# Nanobody substitutions against a DUF4404 domain-containing protein

The surface covered by the binder was a helical part of a DUF4404 domain-containing protein from a Chthoniobacterales bacterium. All structures and binding effects were predicted by computation, and none was measured.

Target sequence: MRSIRRTEARSPTTMIEDRIEVIESTLVQAQNIPGDRKAELLKLVAELRSEVRKLAETHRDEASSIASFAEVSAHEVSRSQKNTQLAETALHGLHLSVQGLEESHPVIVGIVNRFATALSNMGL

Starting nanobody: EVQLVESGGGVVQPGGSLRLSCVASRIDLESDDLAWYRQTPGNQRDWLATIFIKKYYIYADSVKGRFTVSRDNAKNTVYLQMNSLRPEDTALYYCRDDDGDYWGQGTLVTVSS

Folding the sequences together gives this model.
């Protein structure tokens, strides 16, 4: 978080925002992702940030899991020496992180599924 | 109502340069991501570059190294600097607000060989 000093006691929302920022910087810096795919992914991350922030107000554990699996998924898909099994495991975790939210929070489920699909299309 | 007005198009020789401007009204550039697209007759609009509110700049591979985007928040304006222009860059160039799905009317760039 840009202006936040290091704190000894971080709120769950602040930690979620930190993870989203890591996802963004990972994708921006990735050299193995074509520019049009990178822009698509970064747009989905912006939508994810908005919806995860809303979800965290009432479902903090679920929001934290979504952010965590999204971060690991982005890392594993964008690394130069891919470990396909880790990438597939991370994407599976990301899909599971929205399980049970389909009826109550369909927007974030849709965004997570599109993000996971876009990452998967980066070549596993 | 949101308006995006592109300008700076014109006729230029291959290898030349142009700078396009997009002036936004009723939209704060610090709140929305903006993008440049182009369109040739009979084709879909092709994405060229996105200017994220966090000042990340991401480019399509076809223009990377030749085109540069920038933002002037005081003038609520984004720019597309186009260098080393080629005849295939001839197109109608659009500015778009990705968050609100608003498009400008476009500005024509012609690169004559």
């Amino acid at each position: 978080m840009r202006s936040i000093r290091r704190t000894e006691a971080r709120s769950p929302t602040t930690m979620i925002e930190d993870r989203i920022e890591v996802i963004e910087s990972t994708l921006v810096q990735a050299q193995n992702i074509p520019g049009d795919r990178k822009a698509e992914l970064l747009k989905l991350v912006a939508e994810l940030r908005s919806e995860v922030r809303k979800l965290a107000e009432t479902h903090r554990d679920e929001a934290s899991s979504i952010a965590s699996f999204a971060e690991v998924s982005a890392h594993e898909v964008s690394r130069s020496q891919k470990n396909t099994q880790l990438a597939e495991t991370a994407l599976h975790g990301l899909h599971l992180s929205v399980q049970g939210l389909e009826e109550s929070h369909p927007v974030i489920v849709g965004i997570v599924n599109r993000f996971a699909t876009a990452l998967s299309n980066m070549g596993l | 109502e949101v308006q995006l007005v592109e300008s700076g198009g014109g006729v230029v020789q291959p290898g030349g340069s142009l700078r396009l401007s997009c002036v936004a009204s009723r939209i704060d550039l610090e709140s929305d991501d903006l993008a440049w697209y182009r369109q040739t007759p009979g084709n879909q609009r092709d994405w060229l570059a996105t200017i994220f509110i966090k000042k990340y700049y991401i480019y399509a591979d076809s223009v990377k190294g030749r085109f540069t985007v920038s933002r002037d928040n005081a003038k609520n304006t984004v720019y597309l600097q186009m260098n080393s222009l080629r005849p295939e860059d001839t197109a109608l160039y659009y500015c778009r607000d990705d968050d609100g799905d608003y498009w400008g009317q476009g500005t024509l760039v012609t690169v004559s060989s």

Residues were numbered sequentially along each chain, without an antibody numbering scheme. Each step made substitutions in the parent sequence, meaning the best design up to that point, and was compared with it. The starting nanobody had no reliable placement on the target.

Step 1. Predicted binding strength for the D98E, D99N variant was lower than for the parent sequence. The substitutions lengthened one acidic side chain in CDR3 and neutralized its neighbor. Neither design docked convincingly, so no contact could explain the result.

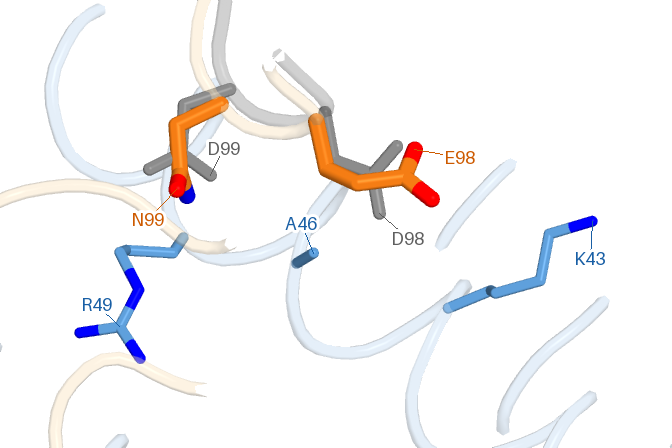
D98E and D99N near target Lys43, Ala46 and Arg49, with the old binder laid onto the new pose (old side chains gray, new ones orange, target residues blue). These views use one predicted model apiece and draw its polar contacts as dashes; a bond that most other predictions lack is treated as absent in the text.

Step 2. Y59S with D99N was predicted to be detrimental to binding. The pair removed an aromatic ring from CDR2 and a charge from CDR3, and the nanobody's position remained uncertain.

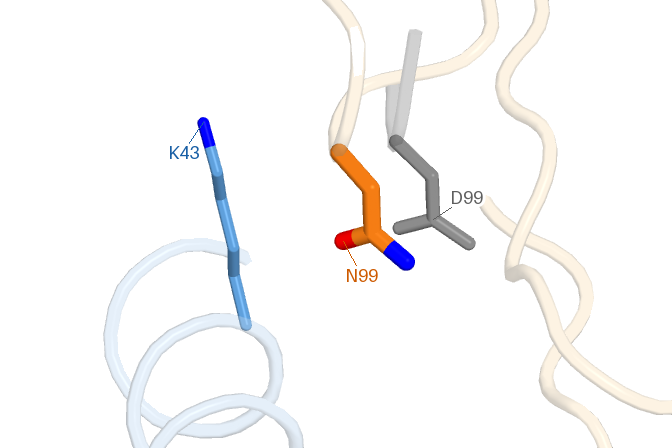
D99N near target Lys43.

Step 3. With D98Q and D99N, predicted binding deteriorated. Both CDR3 acids became neutral amides, again without a dependable pose. D99N had now appeared in three weaker variants, though never alone.

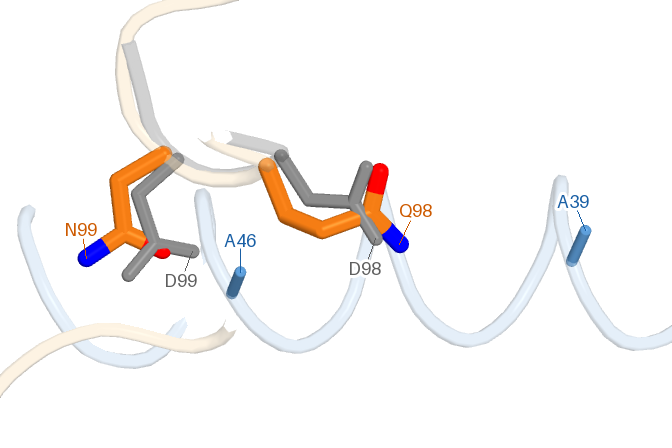
D98Q and D99N near target Ala39 and Ala46, with the old binder laid onto the new pose.

Step 4. Computed binding for the Y56R, I58F variant was weaker than for the parent sequence. CDR2 gained a positive charge at 56 and a ring at 58, but no trustworthy interface emerged.

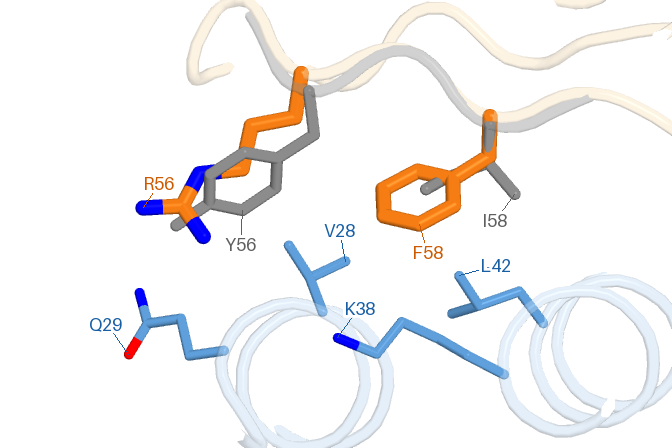
Y56R and I58F near target Val28, Gln29, Lys38 and Leu42, with the old binder laid onto the new pose.

Step 5. F52W with K54I was expected to harm binding. A larger ring and the exchange of a charge for a nonpolar branch made CDR2 more hydrophobic, yet left the placement unresolved.

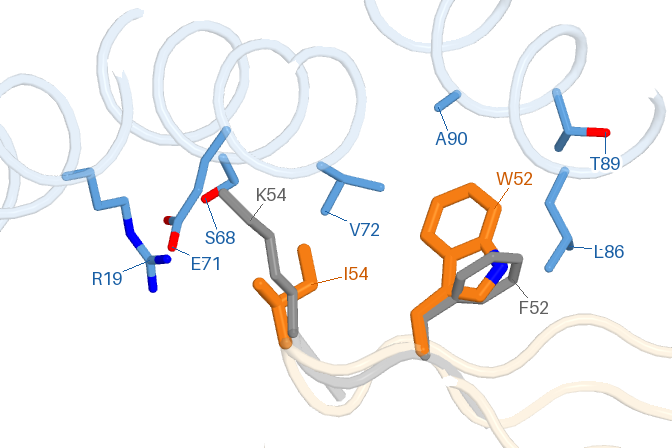
F52W and K54I near target Ser68, Glu71, Val72 and Leu86, with the old binder laid onto the new pose.

Step 6. With Y56K and D98N, modelled binding declined. Adding a lysine to CDR2 and removing an acid from CDR3 made the nanobody more positive but produced no credible contacts. The starting design remained the parent sequence.

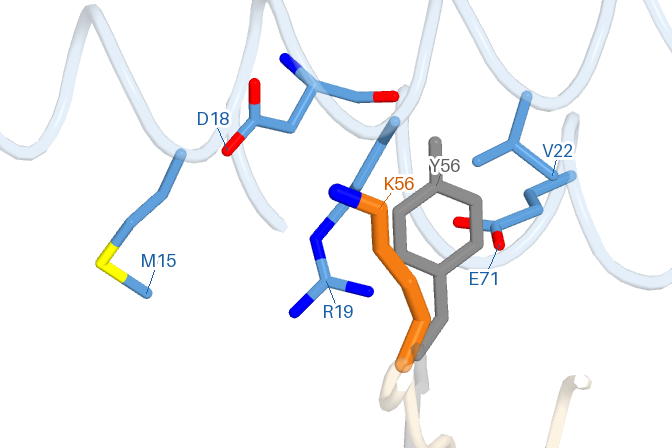
Y56K near target Met15, Asp18, Arg19 and Val22, with the old binder laid onto the new pose.

Step 7. Predicted binding strength for the F52V, I58L variant was higher than for the parent sequence, and the nanobody now had a defined pose. In CDR2, Val52 rested against target Ala39 and Leu42, while Leu58 lay against target Lys38 and Ala39. Aliphatic side chains plausibly suited this patch of small and nonpolar groups, which could include the hydrocarbon stem of the lysine. The two effects could not be separated, and both substitutions were carried forward.

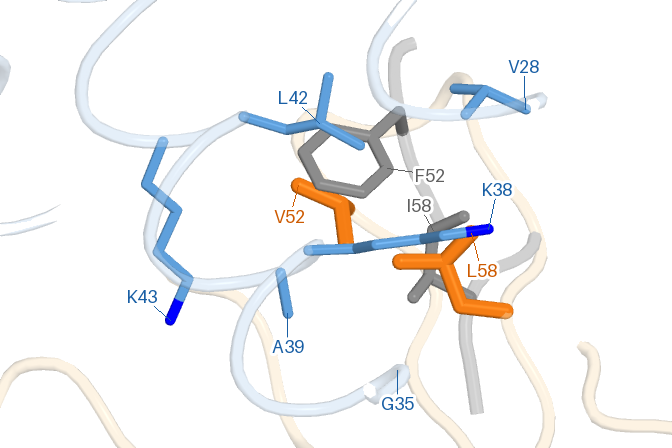
F52V and I58L near target Lys38, Ala39, Leu42 and Lys43.

Step 8. D33F with D98M was predicted to benefit binding. Asp33 in CDR1 had only grazed target Lys43, whereas Phe33 lay across target Ala39, Glu40 and Lys43. Asp98 in CDR3 had made no lasting contact, and Met98 lightly touched target Asp36. Binder Val52 also reached Lys43, while binder Tyr56 stopped packing against target Glu24. Replacing two acids with nonpolar side chains probably covered more of the helix and brought less negative charge toward Asp36 and Glu40. Both were kept.

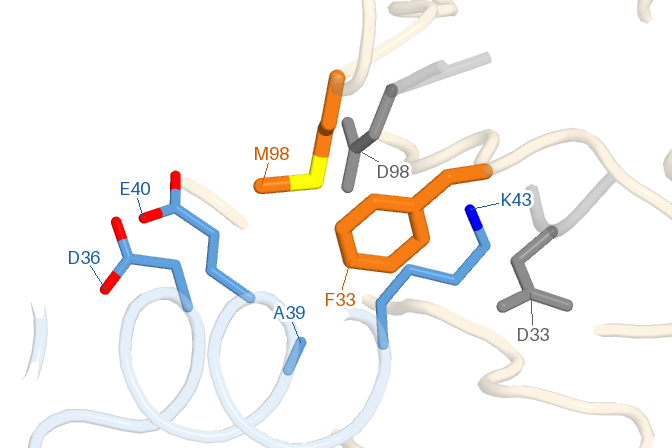
D33F and D98M near target Asp36, Ala39, Glu40 and Lys43.

Step 9. With F33M and D99T, predicted binding deteriorated sharply and the pose became unreliable. Phe33 had covered target Ala39, Glu40 and Lys43. Asp99 had formed a salt bridge with Lys43, although it also sat near the like-charged target Glu47. A flexible methionine may have been a poor stand-in for the flat ring, but the loss of the acid could also have mattered.

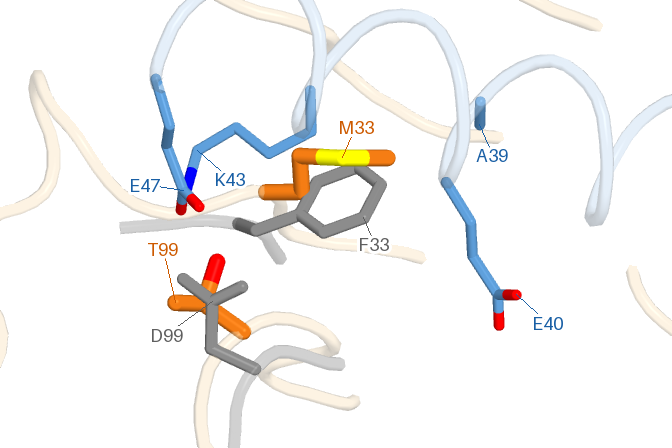
F33M and D99T near target Ala39, Glu40, Lys43 and Glu47, with the variant laid onto the earlier design's pose.

Step 10. Computed binding for the I53T, Y56L variant was stronger than for the parent sequence. In CDR2, Ile53 had packed against target Ala46, which Thr53 only brushed. Leu56 gave up the tyrosine's hydrogen bond to target Glu24 but nestled against Glu24, Val28 and Leu42. Two salt bridges also disappeared, from binder Lys55 to target Glu24 and from binder Asp99 to target Lys43. A closer nonpolar fit at 56 may have outweighed these losses, though neither substitution was tested alone. This variant became the parent sequence.

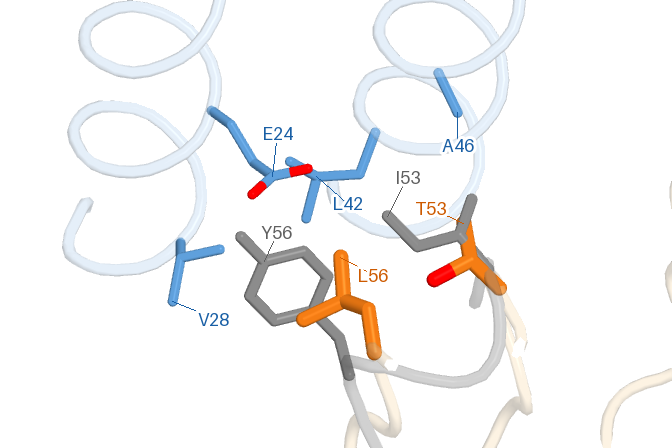
I53T and Y56L near target Glu24, Val28, Leu42 and Ala46.

Step 11. F33R with V52S was expected to be highly detrimental to binding. Phe33 and Val52 had together covered target Ala39, Glu40, Leu42 and Lys43, and the variant no longer docked convincingly. A charged arginine and a small polar serine probably could not replace that nonpolar cover, and the arginine may also have been repelled by Lys43.

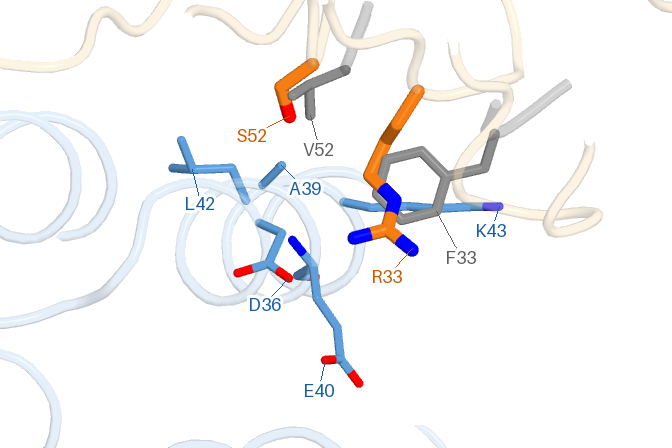
F33R and V52S near target Asp36, Ala39, Glu40, Leu42 and Lys43.

Step 12. With T53S and K55D, modelled binding weakened. Ser53 skimmed target Ala46 much as Thr53 had, and neither lysine nor aspartate at binder position 55 held a lasting contact. The contacts did not explain the decline.

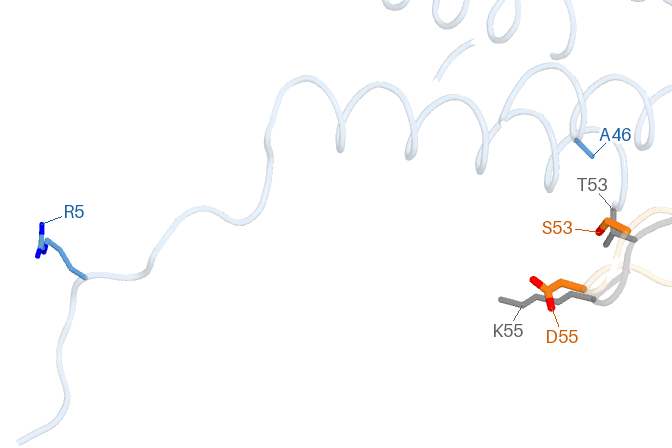
T53S and K55D near target Arg5 and Ala46.

Step 13. Predicted binding strength for the V52I, T53S variant was lower than for the parent sequence. Ile52 kept the valine's contacts with target Ala39 and Leu42 but missed Lys43, and Ser53 lost the light touch on target Ala46. The hydrogen bond from framework Tyr37 to target Asp36 also disappeared. The larger isoleucine may have shifted the nanobody, but its share of the decline was unknown.

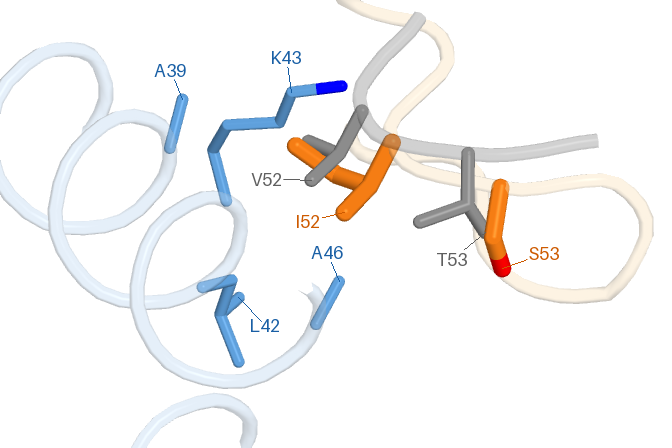
V52I and T53S near target Ala39, Leu42, Lys43 and Ala46.

Step 14. K55D with M98T was predicted to harm binding severely. Binder position 55 stayed out of steady contact. Met98 had packed against target Asp36 and Glu40 in the parent sequence, and the shorter Thr98 held neither. Binder Phe33 lost Glu40, and binder Tyr37 lost its hydrogen bond to Asp36. Binder Asp99 regained its salt bridge with target Lys43, which evidently did not compensate.

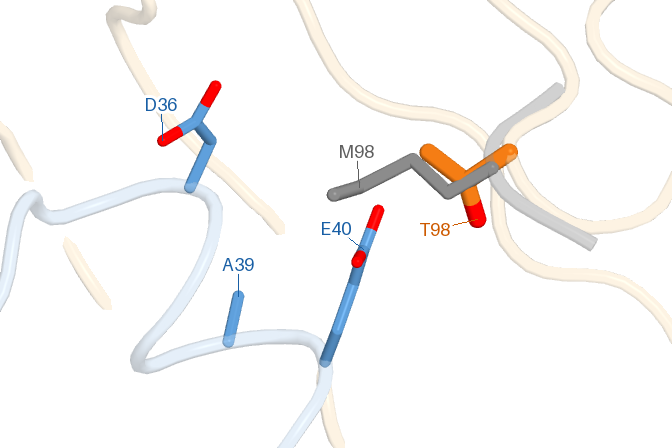
M98T near target Asp36, Ala39 and Glu40.

Step 15. With V52I and M98T, computed binding fell steeply. Ile52 again missed target Lys43, and Thr98 again failed to hold target Asp36 and Glu40. Binder Phe33 came away from both Ala39 and Glu40, and the Tyr37 hydrogen bond was lost, while the Asp99 salt bridge returned. Two large declines sharing M98T suggested that the reach of methionine mattered, although both involved a second substitution.

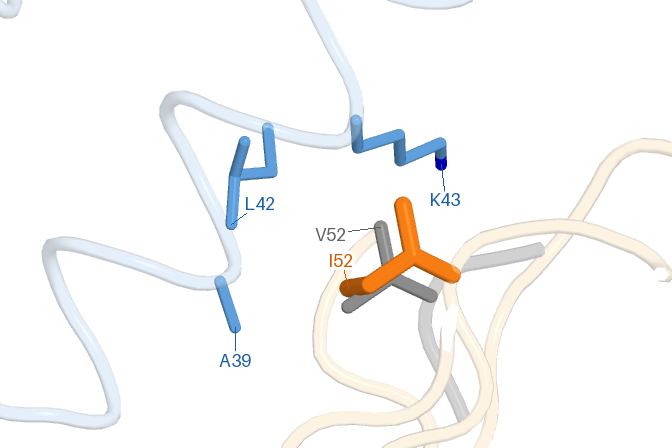
V52I near target Ala39, Leu42 and Lys43.

Step 16. Predicted binding strength for the F33S, L58S variant was far lower than for the parent sequence, with no dependable pose. Phe33 had covered target Ala39, Glu40 and Lys43, and Leu58 had covered target Lys38, Ala39 and Leu42. Two small polar serines probably removed too much of the packing around Ala39.

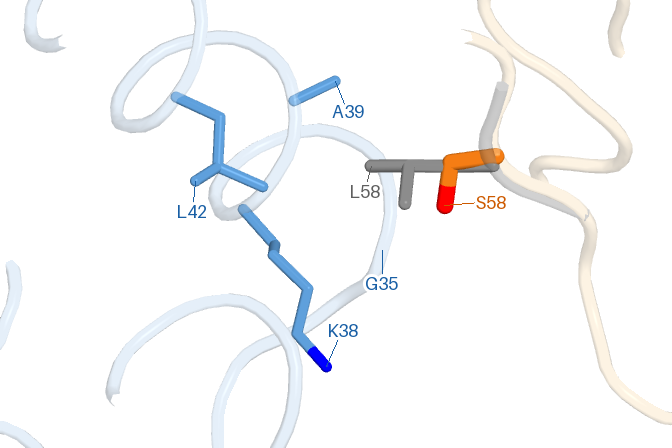
L58S near target Gly35, Lys38, Ala39 and Leu42, with the variant laid onto the earlier design's pose.

Step 17. T53S alone was expected to be detrimental to binding. Thr53 had just reached target Ala46, whereas Ser53 made no persistent contact. Threonine's extra methyl group may have helped through that touch or by steadying CDR2. This substitution could therefore have accounted for the declines in steps 12 and 13.

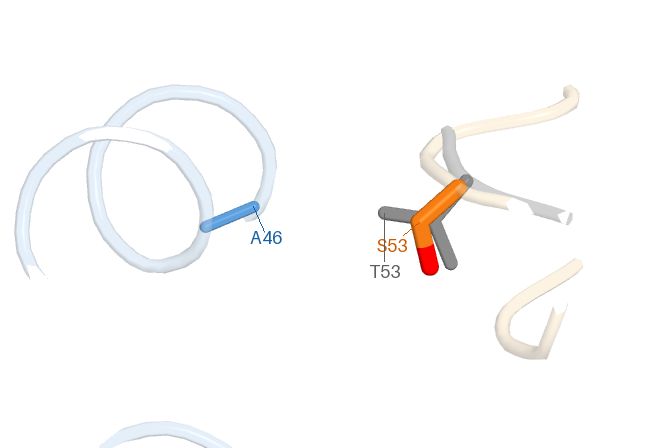
T53S near target Ala46.

Step 18. With L29T, predicted binding improved. Neither Leu29 nor Thr29 in CDR1 contacted the target steadily, so the interface offered no explanation. An indirect effect on the loop's shape was possible. The substitution was retained.

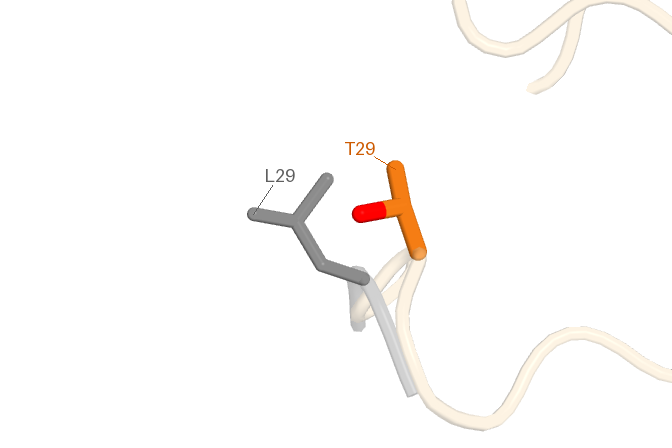
L29T, with no target residue close enough to be drawn.

The step 18 variant was the best overall, carrying L29T, D33F, F52V, I53T, Y56L, I58L and D98M. It was predicted to bind far better than the starting nanobody, with moderate confidence in the modelled interface.

Final nanobody: EVQLVESGGGVVQPGGSLRLSCVASRIDTESDFLAWYRQTPGNQRDWLATIVTKKLYLYADSVKGRFTVSRDNAKNTVYLQMNSLRPEDTALYYCRDMDGDYWGQGTLVTVSS

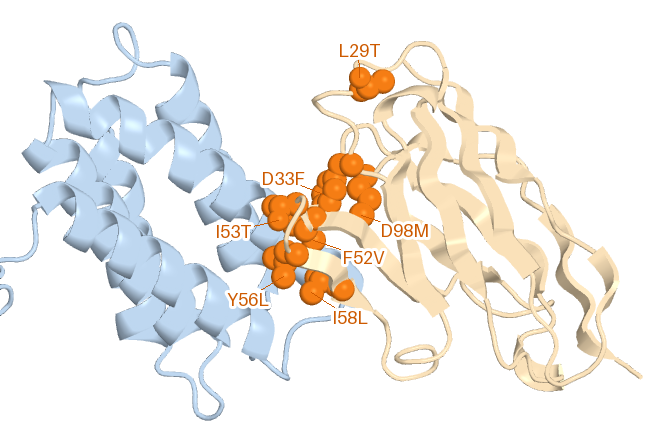
The whole final complex, with the target pale blue, the binder pale orange and the side chains that differ from the start as orange spheres.

The predictions favored nonpolar cover centered on target Ala39 and Leu42 and extending over their charged neighbors. On the binder, this meant a flat aromatic ring at 33 against Ala39, Glu40 and Lys43, a compact valine at 52 against Ala39, Leu42 and Lys43, and leucines at 56 and 58 spanning Glu24, Val28, Lys38, Ala39 and Leu42. A long, uncharged methionine at 98 reached Asp36 and Glu40. Three unchanged binder residues completed the interface: Thr50 lay against Ala39, framework Trp47 against Gly35 and Asp36, and framework Tyr37 hydrogen-bonded to Asp36. Threonine was preferred to serine at 53 and to leucine at 29, the only preferences established by single substitutions.

The predictions disfavored variants that replaced Phe33, put serine at 52 or 58, enlarged Val52 or shortened Met98, although each was tested alongside another change. They gave no support to trading packing for salt bridges, since predicted binding rose in a variant that lost two and fell sharply in two variants that regained one.